The target was a MalT-like TPR region domain-containing protein from Pseudomonadota.

Target sequence: MTPPSLQMDDAVYERLNKLCEAGNQAVAEKRFDAAVTCFNDAWEWVPEPKKDWEASTWILTAIGDCYFRLRDLKSARPVLEYALRCPGGPGNAFVHLRLGQVLLDLGERDAAADELMHAYKGGGAELFAEDDPKYLAFLATRAQL

Starting minibinder: MDLSEVSEEEERLIEEFIEEVKEETGDELTDADEVFDAAEEVFRRNFRSPEPSEEAMVLLVVGIMRLAEELE

Modelled complex:
């Protein structure tokens, strides 16, 4: 049996892509607050039910990453948790990495170790290379790497 | 990056880092969280302008791995 095809209207998809391109440009320029605005605008265009779209995963991941970079950990956490429940989220090493980092910085060490281990299994030490050394170092106290 | 192959200079820096952590704690670390907290504190104090780098990653991660291994 062929599952129902979730197809996005071409005009909606094009609008989402334009907004995400603007958000990505803002990230490249390290304007994370402007990027969040762009990605939130894109999120409003995602058709209902939003949780069923792969676009939701990459938009929420981008928002969560921006909140992490802004040090707004309380906003980052629920966004990244939701991304893990959307298509392509579970097992996505980058999403697990960012959620693990957020959790550690919030003091949720057991949950952080679980997420960082998923990230490490998916991306290895190289996934951690662009960020503070403390995250991989913390995982090293909880697991043999 | 390769955390298992450490240069002679990196070895020296790691050993100095480990020694400093042990001096700060009186060599009485008892669990992994204490290792992490002490090591991270020493690491932060010693880096004036810490950018992510392979050297910083090797120093902190390998140093912590060795300290945590001593708990066993």
């Amino acid at each position: 049996m062929t599952p129902p095809s979730l197809q996005m209207d071409d005009a909606v998809y094009e609008r989402l892509n334009k907004l995400c391109e603007a958000g990505n440009q803002a990230v490249a320029e390290k304007r994370f607050d402007a990027a969040v605005t762009c990605f939130n605008d894109a999120w409003e265009w995602v058709p209902e039910p939003k949780k069923d779209w792969e676009a939701s995963t990459w938009i929420l991941t981008a928002i969560g990453d921006c909140y992490f970079r802004l040090r707004d950990l309380k906003s980052a956490r629920p966004v990244l948790e939701y991304a893990l429940r959307c298509p392509g989220g579970p097992g996505n090493a980058f999403v697990h990495l960012r959620l693990g980092q957020v959790l550690l910085d919030l003091g949720e060490r057991d949950a952080a170790a679980d997420e960082l281990m998923h990230a490490y299994k998916g991306g290895g030490a190289e996934l951690f290379a662009e960020d503070d050394p403390k995250y991989l170092a913390f995982l090293a106290t909880r697991a043999q790497l | 990056m390769d955390l298992s192959e450490v240069s002679e200079e990196e070895e020296r820096l790691i050993e100095e880092f480990i020694e400093e952590v042990k001096e700060e704690t009186g060599d009485e670390l008892t669990d992994a969280d204490e290792v992490f907290d002490a090591a991270e504190e020493v690491f932060r104090r010693n880096f004036r302008s810490p950018e992510p780098s392979e050297e910083a990653m090797v120093l902190l991660v390998v140093g912590i791995m060795r300290l945590a291994e001593e708990l066993e």

All structures and changes in binding described here were computed from modelled interfaces, and none was measured.

Changing the binder's phenylalanine 36 to methionine, glutamate 40 to histidine, alanine 56 to isoleucine and leucine 60 to isoleucine was predicted to be highly unfavorable. Phe36 had rested against the target's Arg109, Lys134, Ala137 and Phe138, with Glu40 and Leu60 covering parts of the same surface. The variant could not be placed reliably, perhaps because so much of this patch changed at once. The starting design remained the incumbent, the best so far.

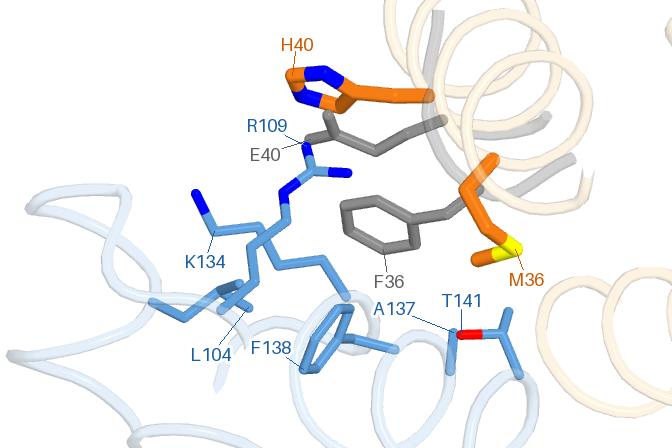
Phenylalanine 36 to methionine and glutamate 40 to histidine, overlaid on the earlier pose near target Arg109, Lys134 and Phe138, with old side chains gray, new ones orange and target residues blue. Dashes in these pictures mark polar contacts in a single prediction; the text follows the consensus of the predictions, so the two can differ.

After aspartate 33 to alanine, aspartate 37 to glutamate, phenylalanine 43 to leucine and isoleucine 64 to proline, the modelled interface was plausibly far less stable. No dependable pose emerged. Alanine could not reproduce the salt bridges from Asp33 to the target's Arg109 and Arg142, and proline may have disrupted the binder's third helix.

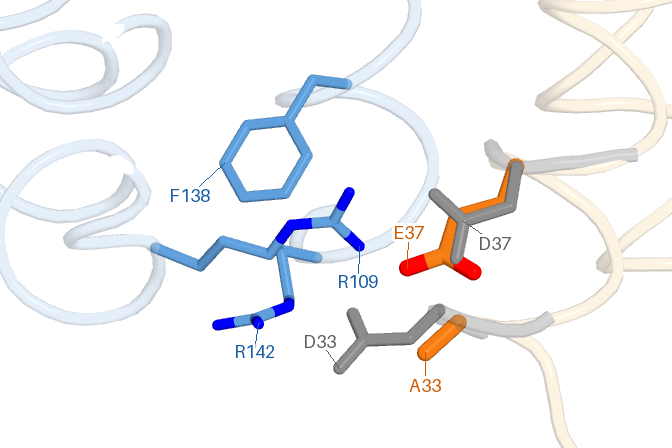
Aspartate 33 to alanine and aspartate 37 to glutamate, overlaid on the earlier pose beside target Arg109 and Arg142.

With aspartate 33 to threonine, arginine 44 to glutamate, valine 61 to phenylalanine and methionine 65 to leucine, the binder's predicted hold was much weaker. Its position was again uncertain. Threonine removed the charge facing the target's arginines, and phenylalanine may have crowded the target's Leu136 and Ala137, where Val61 had fitted.

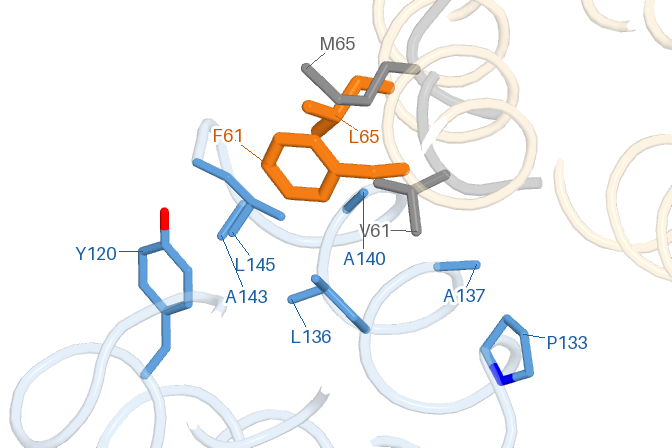
Valine 61 to phenylalanine and methionine 65 to leucine, overlaid on the earlier pose near target Leu136, Ala137 and Ala140.

Per the model, alanine 32 to proline with valine 61 to isoleucine probably lowered affinity sharply. Pro32 still met the target's Thr141, and Ile61 its Leu136 and Ala137, although the binder's Met57 lost contact with Leu136. Such modest shifts did not explain so large a decline.

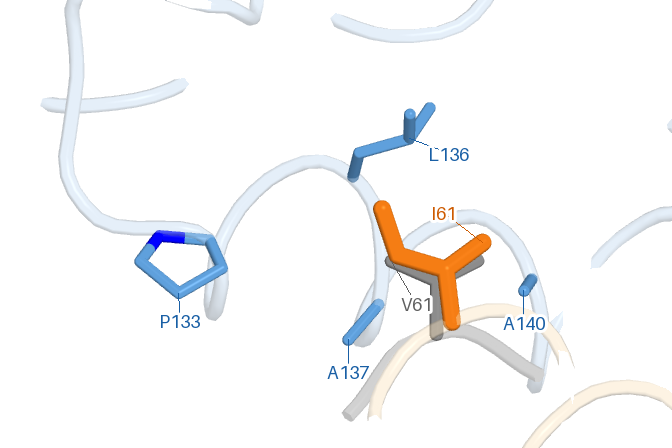
Valine 61 to isoleucine beside target Leu136 and Ala137.

Alanine 32 to proline, aspartate 33 to glutamate, arginine 44 to aspartate and methionine 57 to lysine produced much weaker predicted binding. Glu33 kept its salt bridges, but Asp44 could not pair with the target's Asp132 as arginine had. Lys57 hydrogen-bonded to the backbone of the target's Ala129 while giving up methionine's contacts with Phe128 and Leu136. The binder's Met1 and Pro52 also lost contacts, leaving no single culprit.

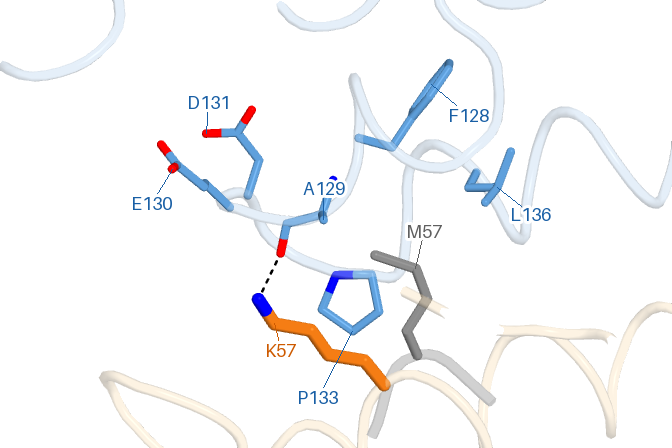
Methionine 57 to lysine among target Phe128, Ala129, Pro133 and Leu136.

Serine 49 to threonine with isoleucine 64 to valine was computed to be favorable. Position 49, in a binder loop, made no lasting contact either way. Val64 kept isoleucine's contact with the target's Ala137 and added Thr141, suggesting that a shorter side chain let the helices settle together. Elsewhere, the binder's Glu40 gained a salt bridge to the target's Lys134, while Met57 left the target's Phe128. This variant became the incumbent, carrying both replacements forward.

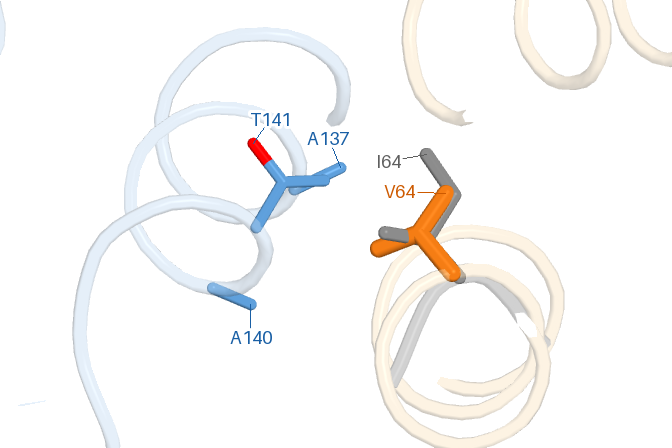
Isoleucine 64 to valine facing target Ala137 and Thr141.

The predicted interface after leucine 3 to histidine, aspartate 33 to glutamate, proline 52 to glycine and methionine 57 to serine was plausibly much less stable than the incumbent's. Glu33 paired with the target's Arg109 but no longer Arg142. Gly52 abandoned the target's Glu130 and Asp131, and Ser57 only grazed its Pro133. The smaller side chains probably left this target loop poorly covered.

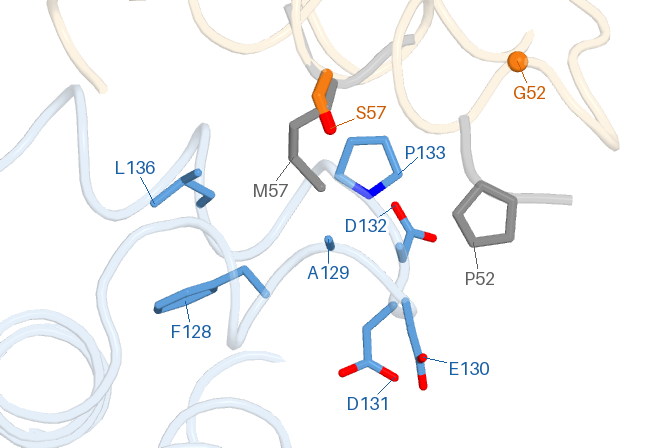
Methionine 57 to serine and proline 52 to glycine near target Ala129, Glu130, Asp131 and Pro133.

In the variant combining arginine 44 to lysine, proline 52 to alanine, methionine 57 to glutamine and leucine 60 to aspartate, the modelled hold was far weaker. The binder shifted, positions 44, 52 and 60 disengaged, and Gln57 retained only the target's Pro133. Leu60 had covered the target's Pro133, Lys134 and Ala137, a largely nonpolar surface where burying aspartate would probably be costly.

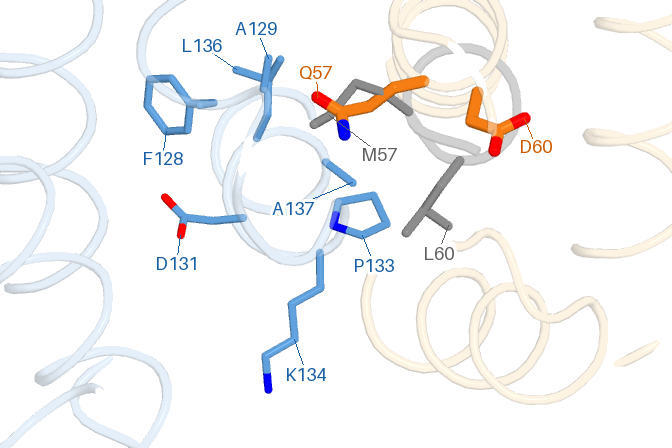
Methionine 57 to glutamine and leucine 60 to aspartate near target Pro133, Lys134 and Ala137.

According to the model, methionine 1 to lysine, aspartate 33 to glutamate, phenylalanine 43 to isoleucine and arginine 44 to tryptophan probably reduced affinity greatly. Met1 had lain against the target's Ala125 and Ala129, and Phe43 against its Pro133. Without a trustworthy pose, the effects of adding charge at the former site and removing a ring at the latter could not be separated from the rest.

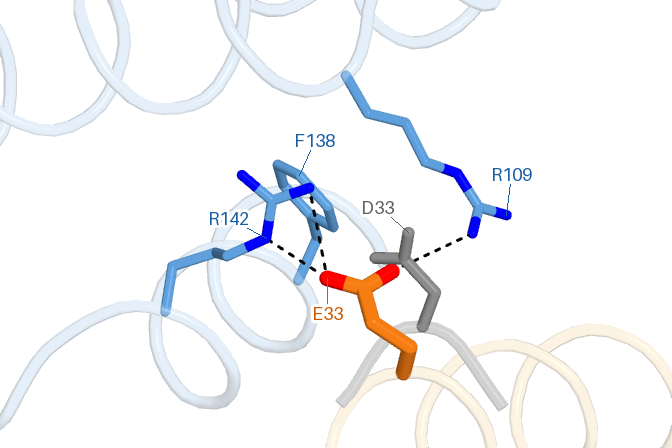
Aspartate 33 to glutamate beside target Arg109 and Arg142.

Methionine 1 to alanine, aspartate 33 to glutamine, aspartate 37 to glutamate and phenylalanine 43 to aspartate gave far weaker computed binding. Neutral Gln33 touched the target's Arg109 without a salt bridge, and Glu37, though still acidic, merely brushed it. Asp43 left the target's Pro133, and Ala1 scarcely reached its Ala125. Charge pairing and nonpolar contact thus deteriorated together.

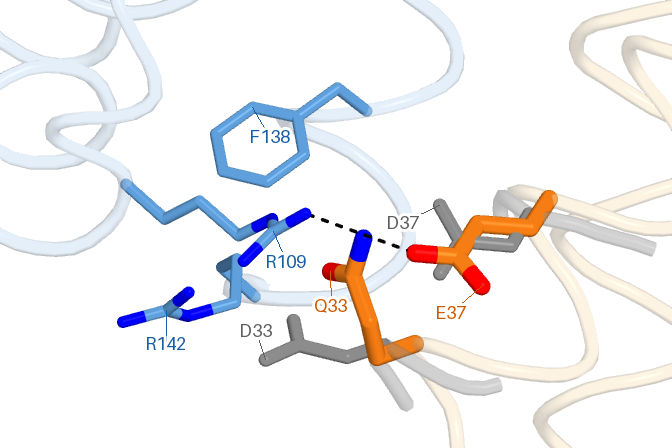
Aspartate 33 to glutamine and aspartate 37 to glutamate near target Arg109 and Arg142.

Alanine 32 to phenylalanine, phenylalanine 43 to methionine, arginine 44 to glutamine and valine 64 to tyrosine were together predicted to be very unfavorable. The model found no convincing arrangement. Ala32 and Val64 had both adjoined the target's Thr141, so aromatic rings in their place may have held the helices apart.

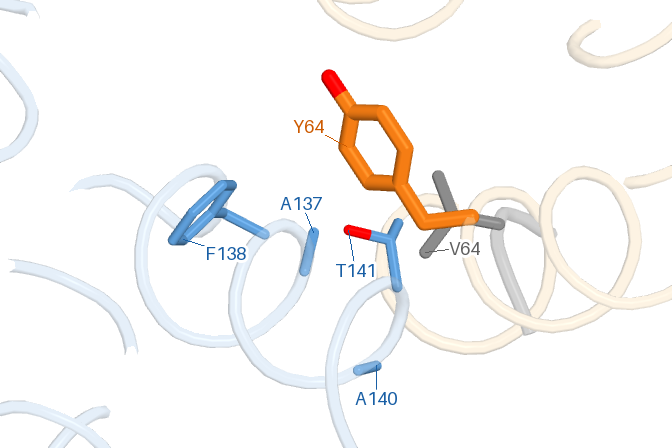
Valine 64 to tyrosine near target Ala137 and Thr141.

Following leucine 3 to phenylalanine, aspartate 33 to glutamine, phenylalanine 36 to methionine and methionine 57 to leucine, the computed interface was plausibly far less stable. The pose was unresolved. Removing the charge at 33 and the ring at 36 altered neighboring partners of the target's Arg109, which may have contributed.

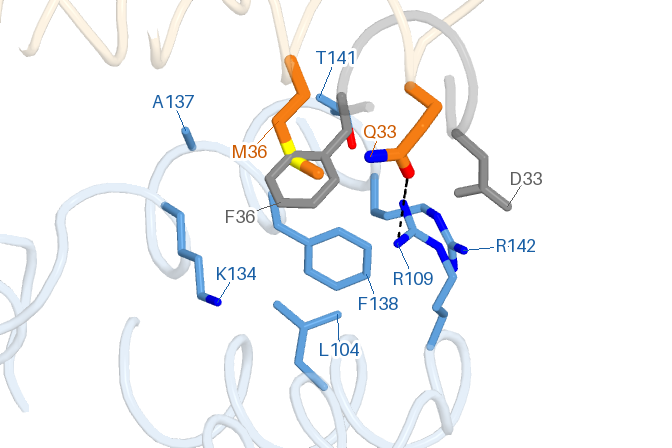
Phenylalanine 36 to methionine and aspartate 33 to glutamine near target Arg109, Phe138 and Arg142.

With leucine 3 to alanine, phenylalanine 36 to leucine, arginine 44 to lysine and valine 64 to aspartate, the binder's expected hold was much weaker. Although the variant could not be positioned with assurance, Asp64 was a reasonable suspect, since it put a charge where valine had faced the methyl group of the target's Ala137.

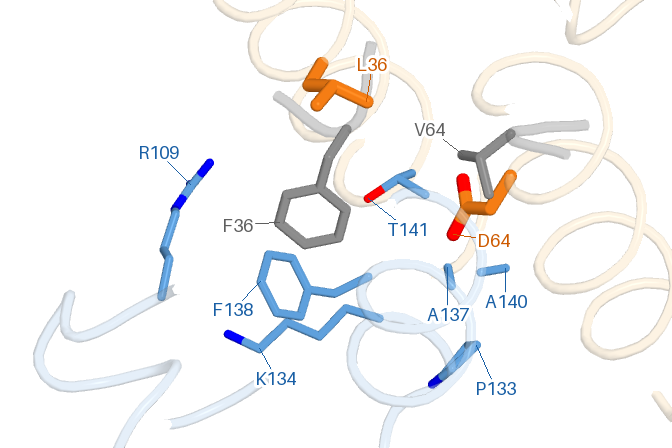
Phenylalanine 36 to leucine and valine 64 to aspartate, overlaid on the earlier pose near target Ala137, Phe138 and Thr141.

In the model, aspartate 37 to alanine with phenylalanine 43 to asparagine probably lowered affinity substantially. Ala37 lost the salt bridge to the target's Arg109, and small, polar Asn43 no longer covered its Pro133. The binder's Arg44 also separated from the target's Asp132. At least one of the replaced residues therefore seemed important.

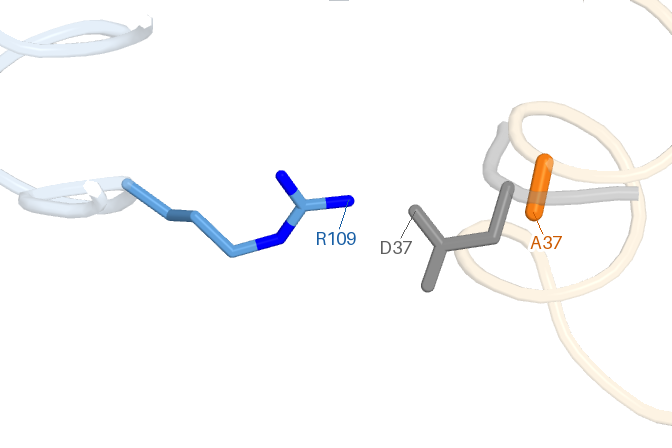
Aspartate 37 to alanine opposite target Arg109.

Phenylalanine 36 to leucine, aspartate 37 to methionine, valine 64 to leucine and methionine 65 to glutamine yielded much weaker predicted binding. No reliable complex was obtained. Methionine could not pair with the target's Arg109, Leu64 may have fitted poorly against its Ala137, and glutamine put a polar group where Met65 had met its Ala140.

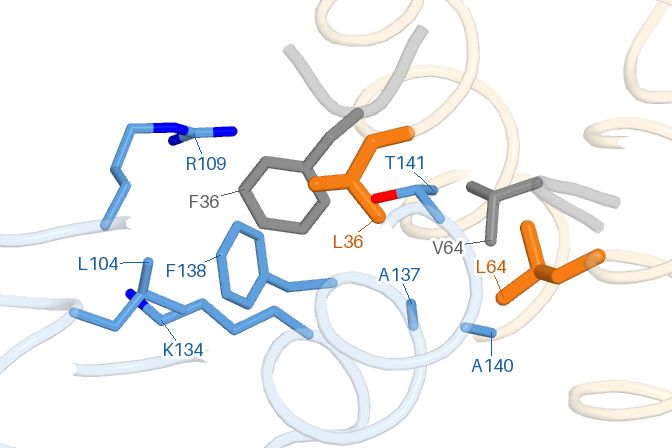
Phenylalanine 36 to leucine and valine 64 to leucine near target Ala137, Phe138 and Thr141.

Methionine 1 to leucine, serine 4 to histidine, alanine 32 to proline and methionine 57 to lysine were predicted to be favorable. Lys57 hydrogen-bonded to the backbone of the target's Ala129 and Asp131 while lying against its Pro133, a role suited to a long side chain with an amino tip. Leu1 kept only the target's Ala129, but the binder's Leu3 now engaged the target's Ala125 and Leu145, and His4 lightly touched the latter. Pro32 stayed against the target's Thr141. These gains apparently outweighed losses such as the salt bridge from the binder's Glu40. Since Pro32 and Lys57 had appeared together in a poor variant, their value seemed to depend on context. All four replacements passed into the new incumbent.

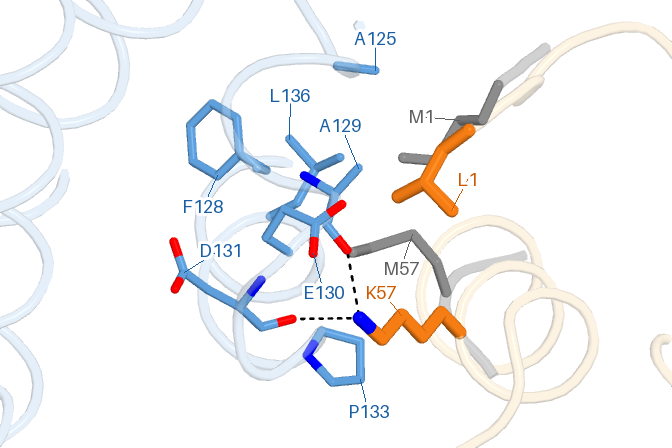
Methionine 57 to lysine and methionine 1 to leucine near target Ala125, Ala129, Asp131 and Pro133.

After phenylalanine 36 to leucine, glutamate 40 to glutamine, phenylalanine 43 to tryptophan and alanine 68 to valine, the modelled interface was plausibly about as stable as before. Leu36 kept the target's Ala137 and Phe138, Trp43 covered its Pro133, and both Leu36 and Val68 reached its Thr141. Added nonpolar contact may have offset the loss of the salt bridges from Asp33 to target Arg142, Asp37 to target Arg109 and Arg44 to target Asp132. The incumbent was retained.

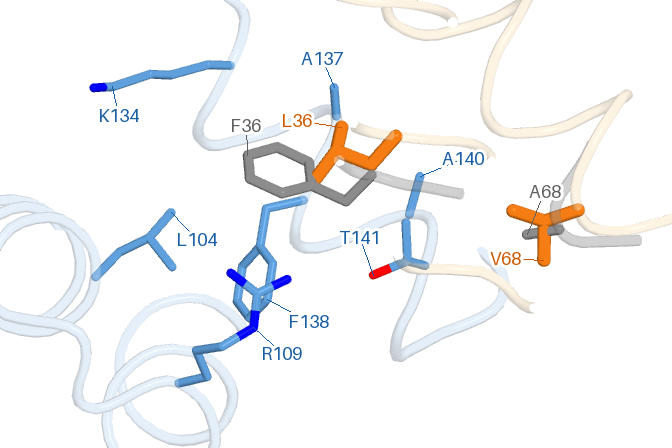
Phenylalanine 36 to leucine and alanine 68 to valine near target Ala137, Phe138 and Thr141.

In the variant with glutamate 8 to proline and arginine 44 to aspartate, the predicted hold was essentially unchanged. Position 8 lay outside the interface. Asp44 lost the salt bridge to the target's Asp132, but the binder's Arg48 took it over, which probably cushioned the charge reversal. Neither replacement was kept.

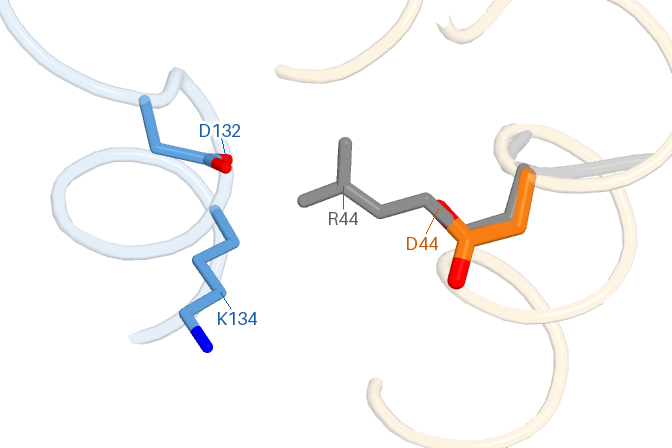
Arginine 44 to aspartate near target Asp132 and Lys134.

The best design overall, predicted to bind better than the start, therefore carried Leu1, His4, Pro32, Thr49, Lys57 and Val64.

Final sequence: LDLHEVSEEEERLIEEFIEEVKEETGDELTDPDEVFDAAEEVFRRNFRTPEPSEEAKVLLVVGVMRLAEELE

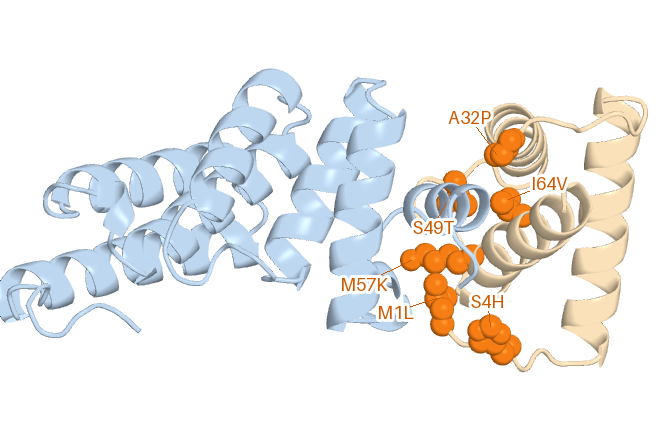
The final complex, with the target pale blue, the binder pale orange and side chains that differ from the start as orange spheres.

Because replacements always came in groups, preferences at individual positions remained inferences. The predictions favored a nonpolar core over the target's Pro133 to Thr141, supplied by the binder's Phe36, an aromatic ring at 43, Leu60, and compact valines at 61 and 64. Leucine at 36 was tolerated in only one combination. Beside this core, they favored aspartates at 33 and 37 facing the target's arginines, and a basic residue, at 44 or 48, within reach of its Asp132. Lysine at 57 could engage the backbone of the target's Ala129 and Asp131, while leucines at 1 and 3 covered its Ala125, Ala129 and Leu145. The changes to avoid, on these predictions, were added bulk at 61 or 64, proline at 64, acidic or small polar residues in the core, and small side chains at 52 and 57 that left the target's loop uncovered.